Designing a nanobody against a fungal CENP-V/GFA domain

A tryptophan sits on one of the target's strands, carrying the largest ring system an amino acid can offer, and the surrounding loops mix charged and hydrophobic side chains. The target is a CENP-V/GFA domain-containing protein from the leotiomyceta fungi, and the sequence may cover just one domain.

The target sequence: MEGTCLCGAVTVTINDSELFSRPRGHLCHCLNCRKTASSAFGSNLAIESEKVTIKGAENMNVYADYDTTSGKCVRRHFCKTCGNPIQSIAEAYPGKTILKMGIFEKVMTPEWESFVKDRHPWISGLEGAVQFKAESGGEKV

The starting nanobody (VHH): QVQLVESGGALVQPGGSLRLSCAASGFFSRVLLMRWYRQAPGKEREWVAGMLTPFGMKSYEDSVKGRFTISRDDARNTVYLQMNSLKPEDTAVYYCNVYEGRDYWGQGTQVTVSS

Backbone model:
Amino acid sequence: MEGTCLCGAVTVTINDSELFSRPRGHLCHCLNCRKTASSAFGSNLAIESEKVTIKGAENMNVYADYDTTSGKCVRRHFCKTCGNPIQSIAEAYPGKTILKMGIFEKVMTPEWESFVKDRHPWISGLEGAVQFKAESGGEKV
Amino acid sequence: QVQLVESGGALVQPGGSLRLSCAASGFFSRVLLMRWYRQAPGKEREWVAGMLTPFGMKSYEDSVKGRFTISRDDARNTVYLQMNSLKPEDTAVYYCNVYEGRDYWGQGTQVTVSS
Repeated sequence: MEGTCLCGAVTVTINDSELFSRPRGHLCHCLNCRKTASSAFGSNLAIESEKVTIKGAENMNVYADYDTTSGKCVRRHFCKTCGNPIQSIAEAYPGKTILKMGIFEKVMTPEWESFVKDRHPWISGLEGAVQFKAESGGEKV
Repeated sequence: QVQLVESGGALVQPGGSLRLSCAASGFFSRVLLMRWYRQAPGKEREWVAGMLTPFGMKSYEDSVKGRFTISRDDARNTVYLQMNSLKPEDTAVYYCNVYEGRDYWGQGTQVTVSS
């Protein structure tokens, strides 16, 4: 499955034969994900970096973000021309990337939502998705 | 059918370490979430640690951060809780939980931290 940034300078290909049969998508309601997505929530895919190919990687800039719940750096990648968020790489999860799913035409149904304590009250929880109060894998609501 | 068996609970002194194990068997092919809970006498069961199984994303309750570590051995289908710098307030029955469309619980293992 392939996605491109708004200007087309960066192309992301997901090489995973189980992408829609074993989805790993999630929504995140924390303020940093809202800012990154410029949206009411972030739409993410947590995936092994080896399953992701990026063409035009030289057209990305990286913001090293230390303002994180873990206190560890999250490197936020975005297109330097159009500003489109592409991926976030966290020191806490070596060998993995969090793709920003807004660049893809087709997005799998999210399996969980994180930081639902920060979800806007006018947004309902996605039925069938695990609702985490804060971090993914943490306390369920 | 998923079956969970916890082990490793013991009596330890404050500042000591203990490793809990949770062996999972049965239809374990699509487990999304593996967690540890604990229940002290007269208290409600509380979440301690969790891990999303596809990628090992880990999370911890604030009072155990930096002291407890959740981990998984995929080959043995086993989840661990490494508990360091144990305190008397960590005394509880510890439960393994697995979520795969519904919650599955183990029988629990007793951890006692006392001098």

All structures and effects on binding here are computed, with none measured at the bench. Residues are numbered sequentially along each chain, without an antibody numbering scheme. Every swap is in the binder and is made on, and compared with, the best design so far. Initially that is the starting nanobody, which cannot be placed reliably on the target.

The first round pairs G50S and M57Q in CDR2, and the prediction reads as affinity-reducing. Both swaps add polar groups, but neither version has a dependable position on the target, so contacts cannot explain the decline. Both are dropped.

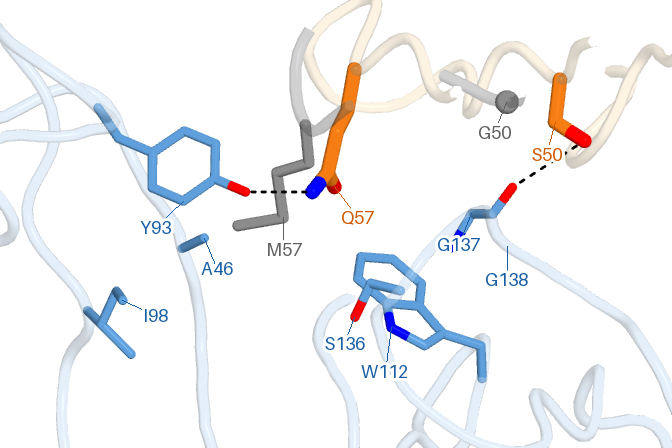
G50S and M57Q near target Tyr93, Trp112 and Ser136, with old side chains in gray, new ones in orange and target residues in blue. These views use one predicted model apiece and draw its polar contacts as dashes; only those that persist from model to model count as bonds in the text.

Introduce Y99L in CDR3 and you get no real shift in predicted binding. An aromatic ring gives way to a smaller hydrophobic side chain, but the binder's placement stays uncertain, so this says little about the position. Tyr99 stays.

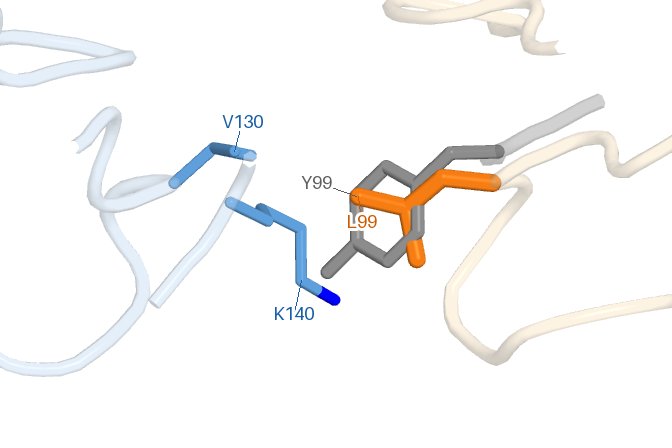
Y99L with target Val130 and Lys140.

With L52P in CDR2, the modelled interaction suffers. Proline restricts the backbone and has less reach than leucine, and either could matter, though there is no trustworthy complex to check. Leu52 is kept.

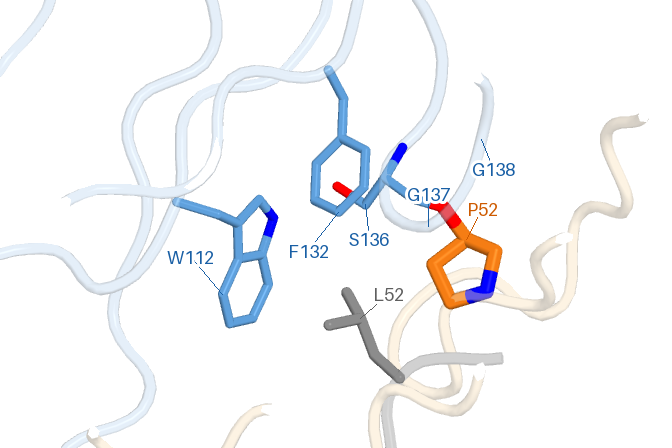
L52P with target Trp112, Phe132 and Ser136.

Next comes L33Q in CDR1, which is predicted to reduce affinity. A neutral amide replaces a hydrophobic side chain, and again no reliable arrangement emerges to show why that hurts. The starting design stands.

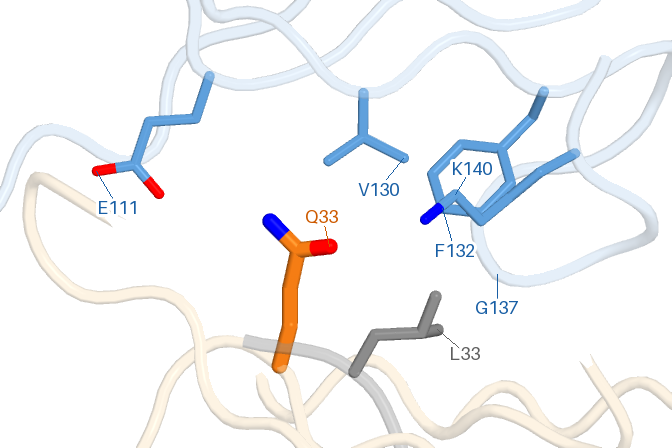
L33Q with target Phe132, Gly137 and Lys140.

Introduce T53V and M57F together in CDR2 and predicted binding improves. The binder now settles into a credible position, with its Phe57 against target Ala46, Tyr93 and Ser136, while its Val53 makes no lasting contact. A ring on this partly hydrophobic patch is a plausible explanation, but valine could also help by shaping the loop. Both swaps are carried forward.

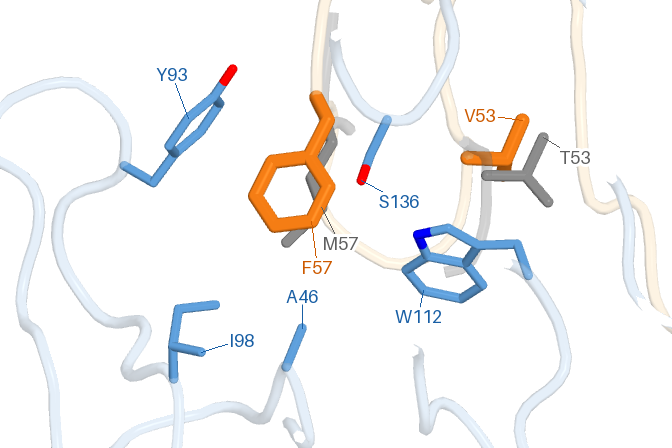
M57F and T53V with target Ala46, Tyr93 and Ser136.

Under L33D, the computed interaction benefits. Binder Leu33 rests on target Phe132 and Gly137, whereas Asp33 forms a salt bridge with target Lys140. Binder Arg35 also gains a hydrogen bond to the backbone of target Gly138, although binder Lys58 loses its backbone hydrogen bond to Tyr93. Since neutral glutamine did not help earlier, the negative charge is probably what counts. Asp33 joins the best design so far.

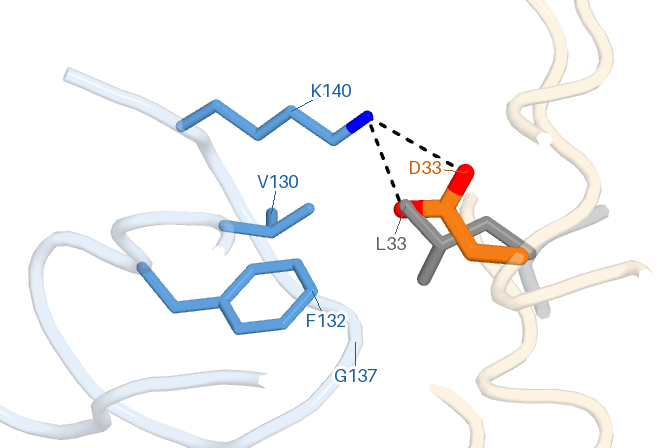
L33D with target Phe132, Gly137 and Lys140.

R30N in CDR1 is predicted to be affinity-neutral. Binder Arg30 hydrogen-bonds to the backbone of target Ser21 and lies against Arg22, while the shorter asparagine only grazes them. Those particular contacts seem dispensable here, but with nothing gained, Arg30 remains.

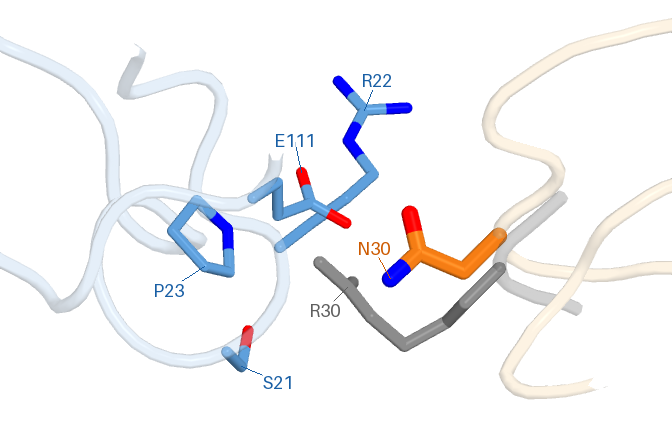
R30N with target Ser21, Arg22 and Pro23.

Introduce F57M in CDR2 with D103E in CDR3 and expected binding hardly moves. Methionine covers target Tyr93 and Ser136 as phenylalanine does, and either acid at binder position 103 just brushes target Lys140. Binder Ser59 loses a hydrogen bond to target Glu135. Position 57 apparently does not require a ring, which cautions against crediting Phe57 alone for the earlier gain. Neither swap is adopted.

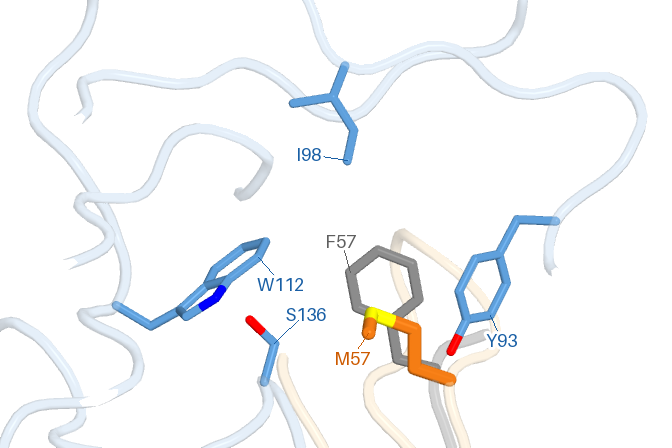
F57M with target Tyr93, Trp112 and Ser136.

With R35H in CDR1 and L52Y and P54W in CDR2, the modelled interaction suffers badly. The binder docks differently. Its residue 35 leaves target Gly138 and Lys140 for Arg22, residue 52 leaves Trp112, Phe132 and Ser136 for Arg24, and residue 54 moves from Arg24 to Ala92 and Tyr93. The larger rings may not fit the original arrangement, and histidine lacks arginine's reach, but the blame cannot be divided. All are discarded.

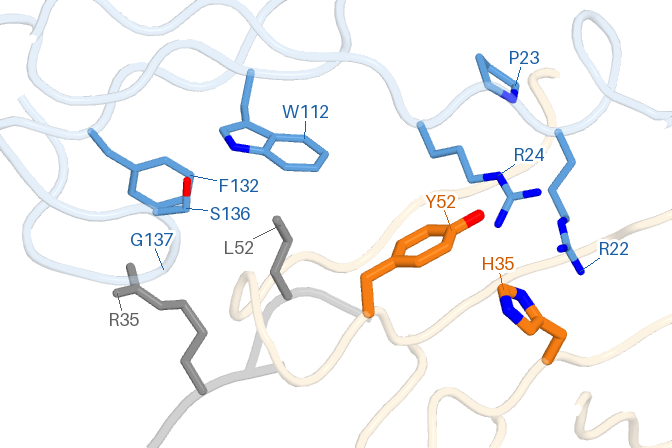
L52Y and R35H with target Arg22, Arg24, Trp112 and Phe132.

The pairing of V31W in CDR1 with F57W in CDR2 is predicted to be strongly affinity-reducing. Beforehand, binder Val31 makes a backbone hydrogen bond to target Arg22, and Phe57 touches Tyr93 and Ser136. Afterwards, the binder has no dependable placement. Crowding by either tryptophan is a reasonable guess, and neither is kept.

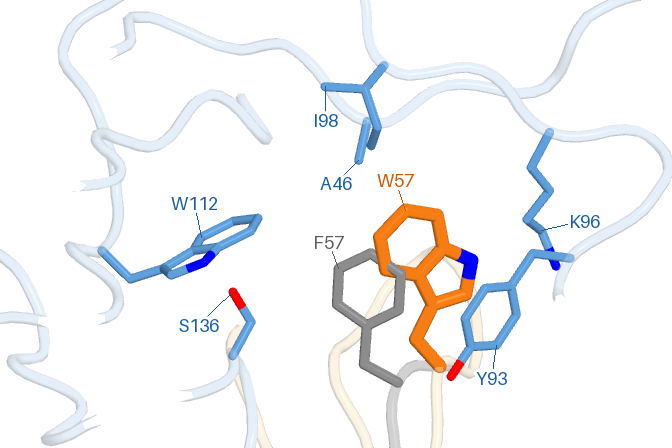
F57W with target Ala46, Tyr93 and Ser136.

Introduce F28I in CDR1 with F55L and F57A in CDR2 and you get an improvement in predicted binding. Residue 28 has no persistent target contact in either form. Binder Phe55 spans target Ala46, Ile47, Tyr93, Lys96 and Ile98, whereas Leu55 meets Ala46, Tyr93 and Trp112. Ala57 still touches Tyr93 but gives up Ser136. Binder Pro54 gains contact with Trp112 and a backbone hydrogen bond to Lys96, while Ser59 lets go of Glu135. Smaller side chains may let CDR2 sit closer, though no single swap can claim the gain. All three go forward.

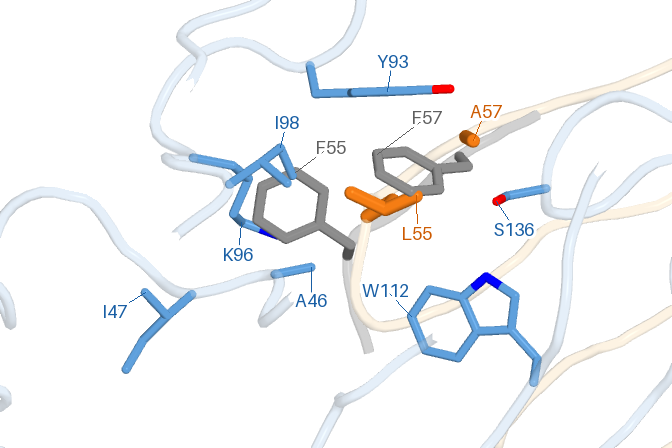
F55L and F57A with target Ala46, Tyr93, Lys96 and Trp112.

When R30G in CDR1 is combined with P54V in CDR2, the computed interaction suffers severely. Glycine loses the hydrogen bond from binder Arg30 to the backbone of target Ser21 and only skims Pro23. Valine keeps proline's contacts with target Arg24 and Trp112 and the backbone bond to Lys96. Elsewhere, binder Leu52 loses Gly137 and Leu55 loses Trp112. The more visible local loss is at position 30, but this round alone cannot separate the swaps. The pair is rejected.

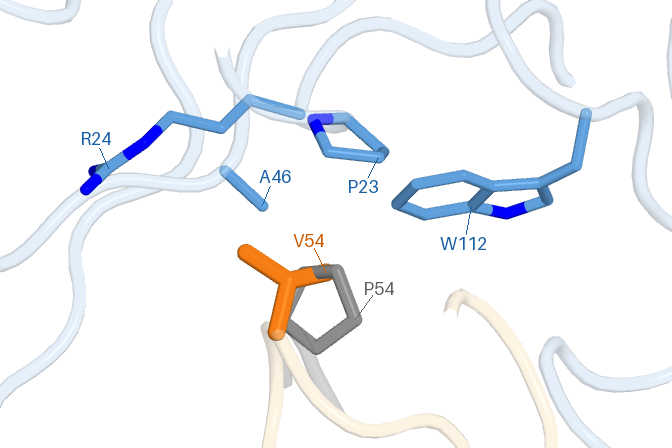
P54V with target Arg24, Ala46 and Trp112.

Together, P54E and L55E in CDR2 and Y99L in CDR3 are predicted to cut affinity sharply. Binder Pro54 and Leu55 normally lie against target Trp112 and its neighbours, with Tyr99 on Val130, but the variant cannot be positioned with confidence. Burying carboxylates against hydrophobic residues is costly, even with target Arg24 and Lys96 nearby, and losing the tyrosine may add to the damage. None is retained.

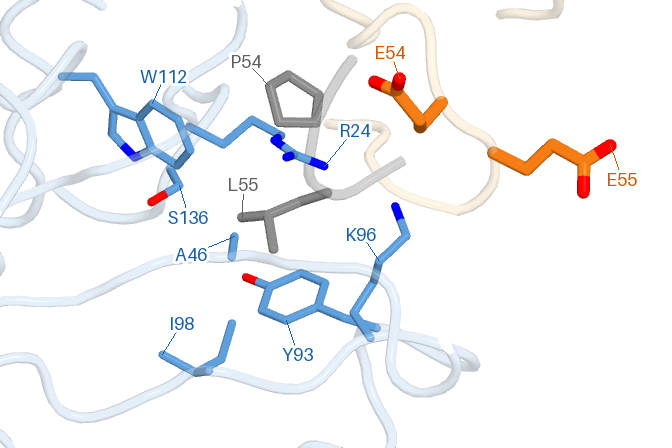
L55E and P54E laid onto the earlier design's pose, with target Arg24, Tyr93, Lys96 and Trp112.

Introduce R30N, V31A and D33L in CDR1 and you get a steep decline in expected binding. Asn30 preserves the hydrogen bond to the backbone of target Ser21, and residue 31 has no stable contact before or after. Leu33, however, forfeits the salt bridge to target Lys140 and scarcely reaches Phe132. Binder Arg35 also loses Lys140 and its bonds to the backbone of Gly137 and Gly138, although Ser59 picks up one to Gly137. Given the earlier single swaps, removing Asp33 is the likeliest cause. The best design so far is unchanged.

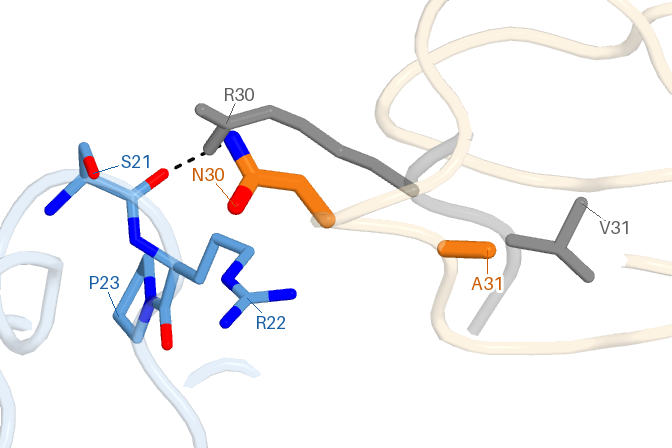
R30N and V31A with target Ser21, Arg22 and Pro23.

With Y99Q alone in CDR3, the modelled interaction suffers greatly. Binder Tyr99 leans on target Val130, and with glutamine the whole binder loses its reliable placement. Hydrophobic bulk probably matters here. That fits the neutral result for leucine, although that result came from a design with no settled position. Tyr99 stays.

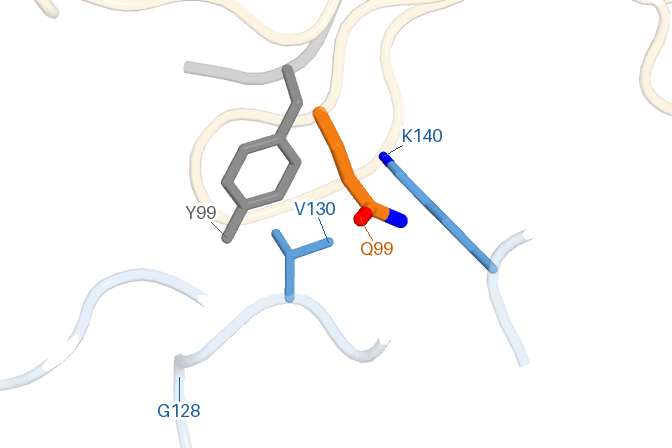
Y99Q laid onto the earlier design's pose, with target Gly128, Val130 and Lys140.

P54V by itself in CDR2 is predicted to be affinity-enhancing. Valine keeps target Trp112 and the backbone bond to Lys96, and trades Arg24 for Ala46, a natural partner for a small hydrophobic side chain. Binder Arg30 gains a salt bridge with target Glu111 and a hydrogen bond to the backbone of Phe20. Binder Leu32 shifts from Glu111 to Pro23, while Leu55 loses Trp112. The swap is kept. Because the same valine fared so poorly alongside R30G, that loss now points to the glycine, alone or in combination.

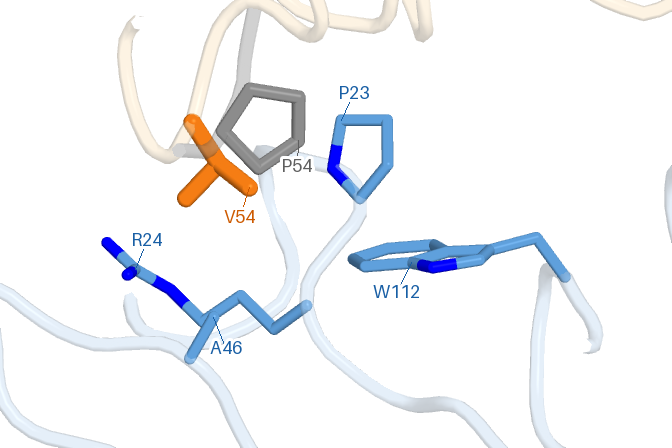
P54V with target Pro23, Arg24, Ala46 and Trp112.

This is the best design overall, with a confidently modelled interface and far better predicted binding than the start. It carries F28I, L33D, T53V, P54V, F55L and M57A.

The final sequence: QVQLVESGGALVQPGGSLRLSCAASGFISRVLDMRWYRQAPGKEREWVAGMLVVLGAKSYEDSVKGRFTISRDDARNTVYLQMNSLKPEDTAVYYCNVYEGRDYWGQGTQVTVSS

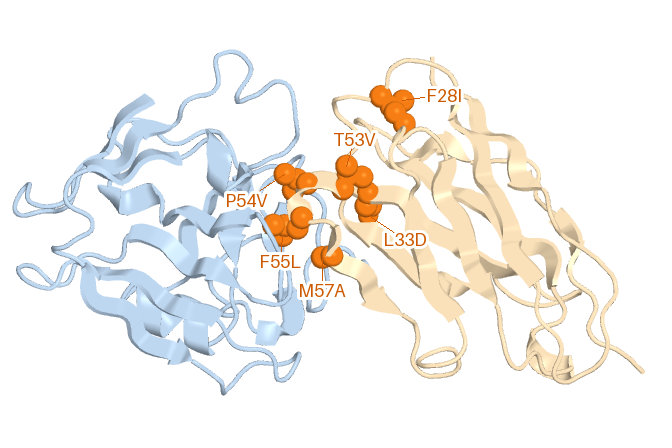
The whole final complex, with the target in pale blue, the binder in pale orange and side chains that differ from the start as orange spheres.

For this target, the predictions favor a hydrophobic centre built from modest side chains. Binder Leu32, Leu52 and Val54 gather around target Trp112, with the leucines also reaching Phe132 and the backbone of Val54 bonding to Lys96. Binder Leu55 covers target Ala46, Tyr93, Lys96 and Ile98, and alanine is enough at position 57 beside Tyr93. Position 99 appears to need hydrophobic bulk against target Val130, which tyrosine supplies.

Around that centre, the predictions favor well-matched polar partners. The clearest is Asp33 opposite target Lys140, which may also offset the like charge of binder Arg35 as it bonds to the backbone of Gly137 and Gly138. At position 30, arginine reaches target Glu111 and the backbone of Phe20 and Arg22, though asparagine was tolerated in an earlier design. Binder Ser59 bonding to Glu135 and framework Trp47 resting on Gly138 and Glu139 complete the rim, but neither was varied.

The predictions argue against glutamine at 33 or 99, proline at 52, and probably glycine at 30 or a return to leucine at 33. They also discourage acids at 54 and 55 and bulkier rings at 31, 52, 54 and 57, although those warnings rest on swaps tested only in combination.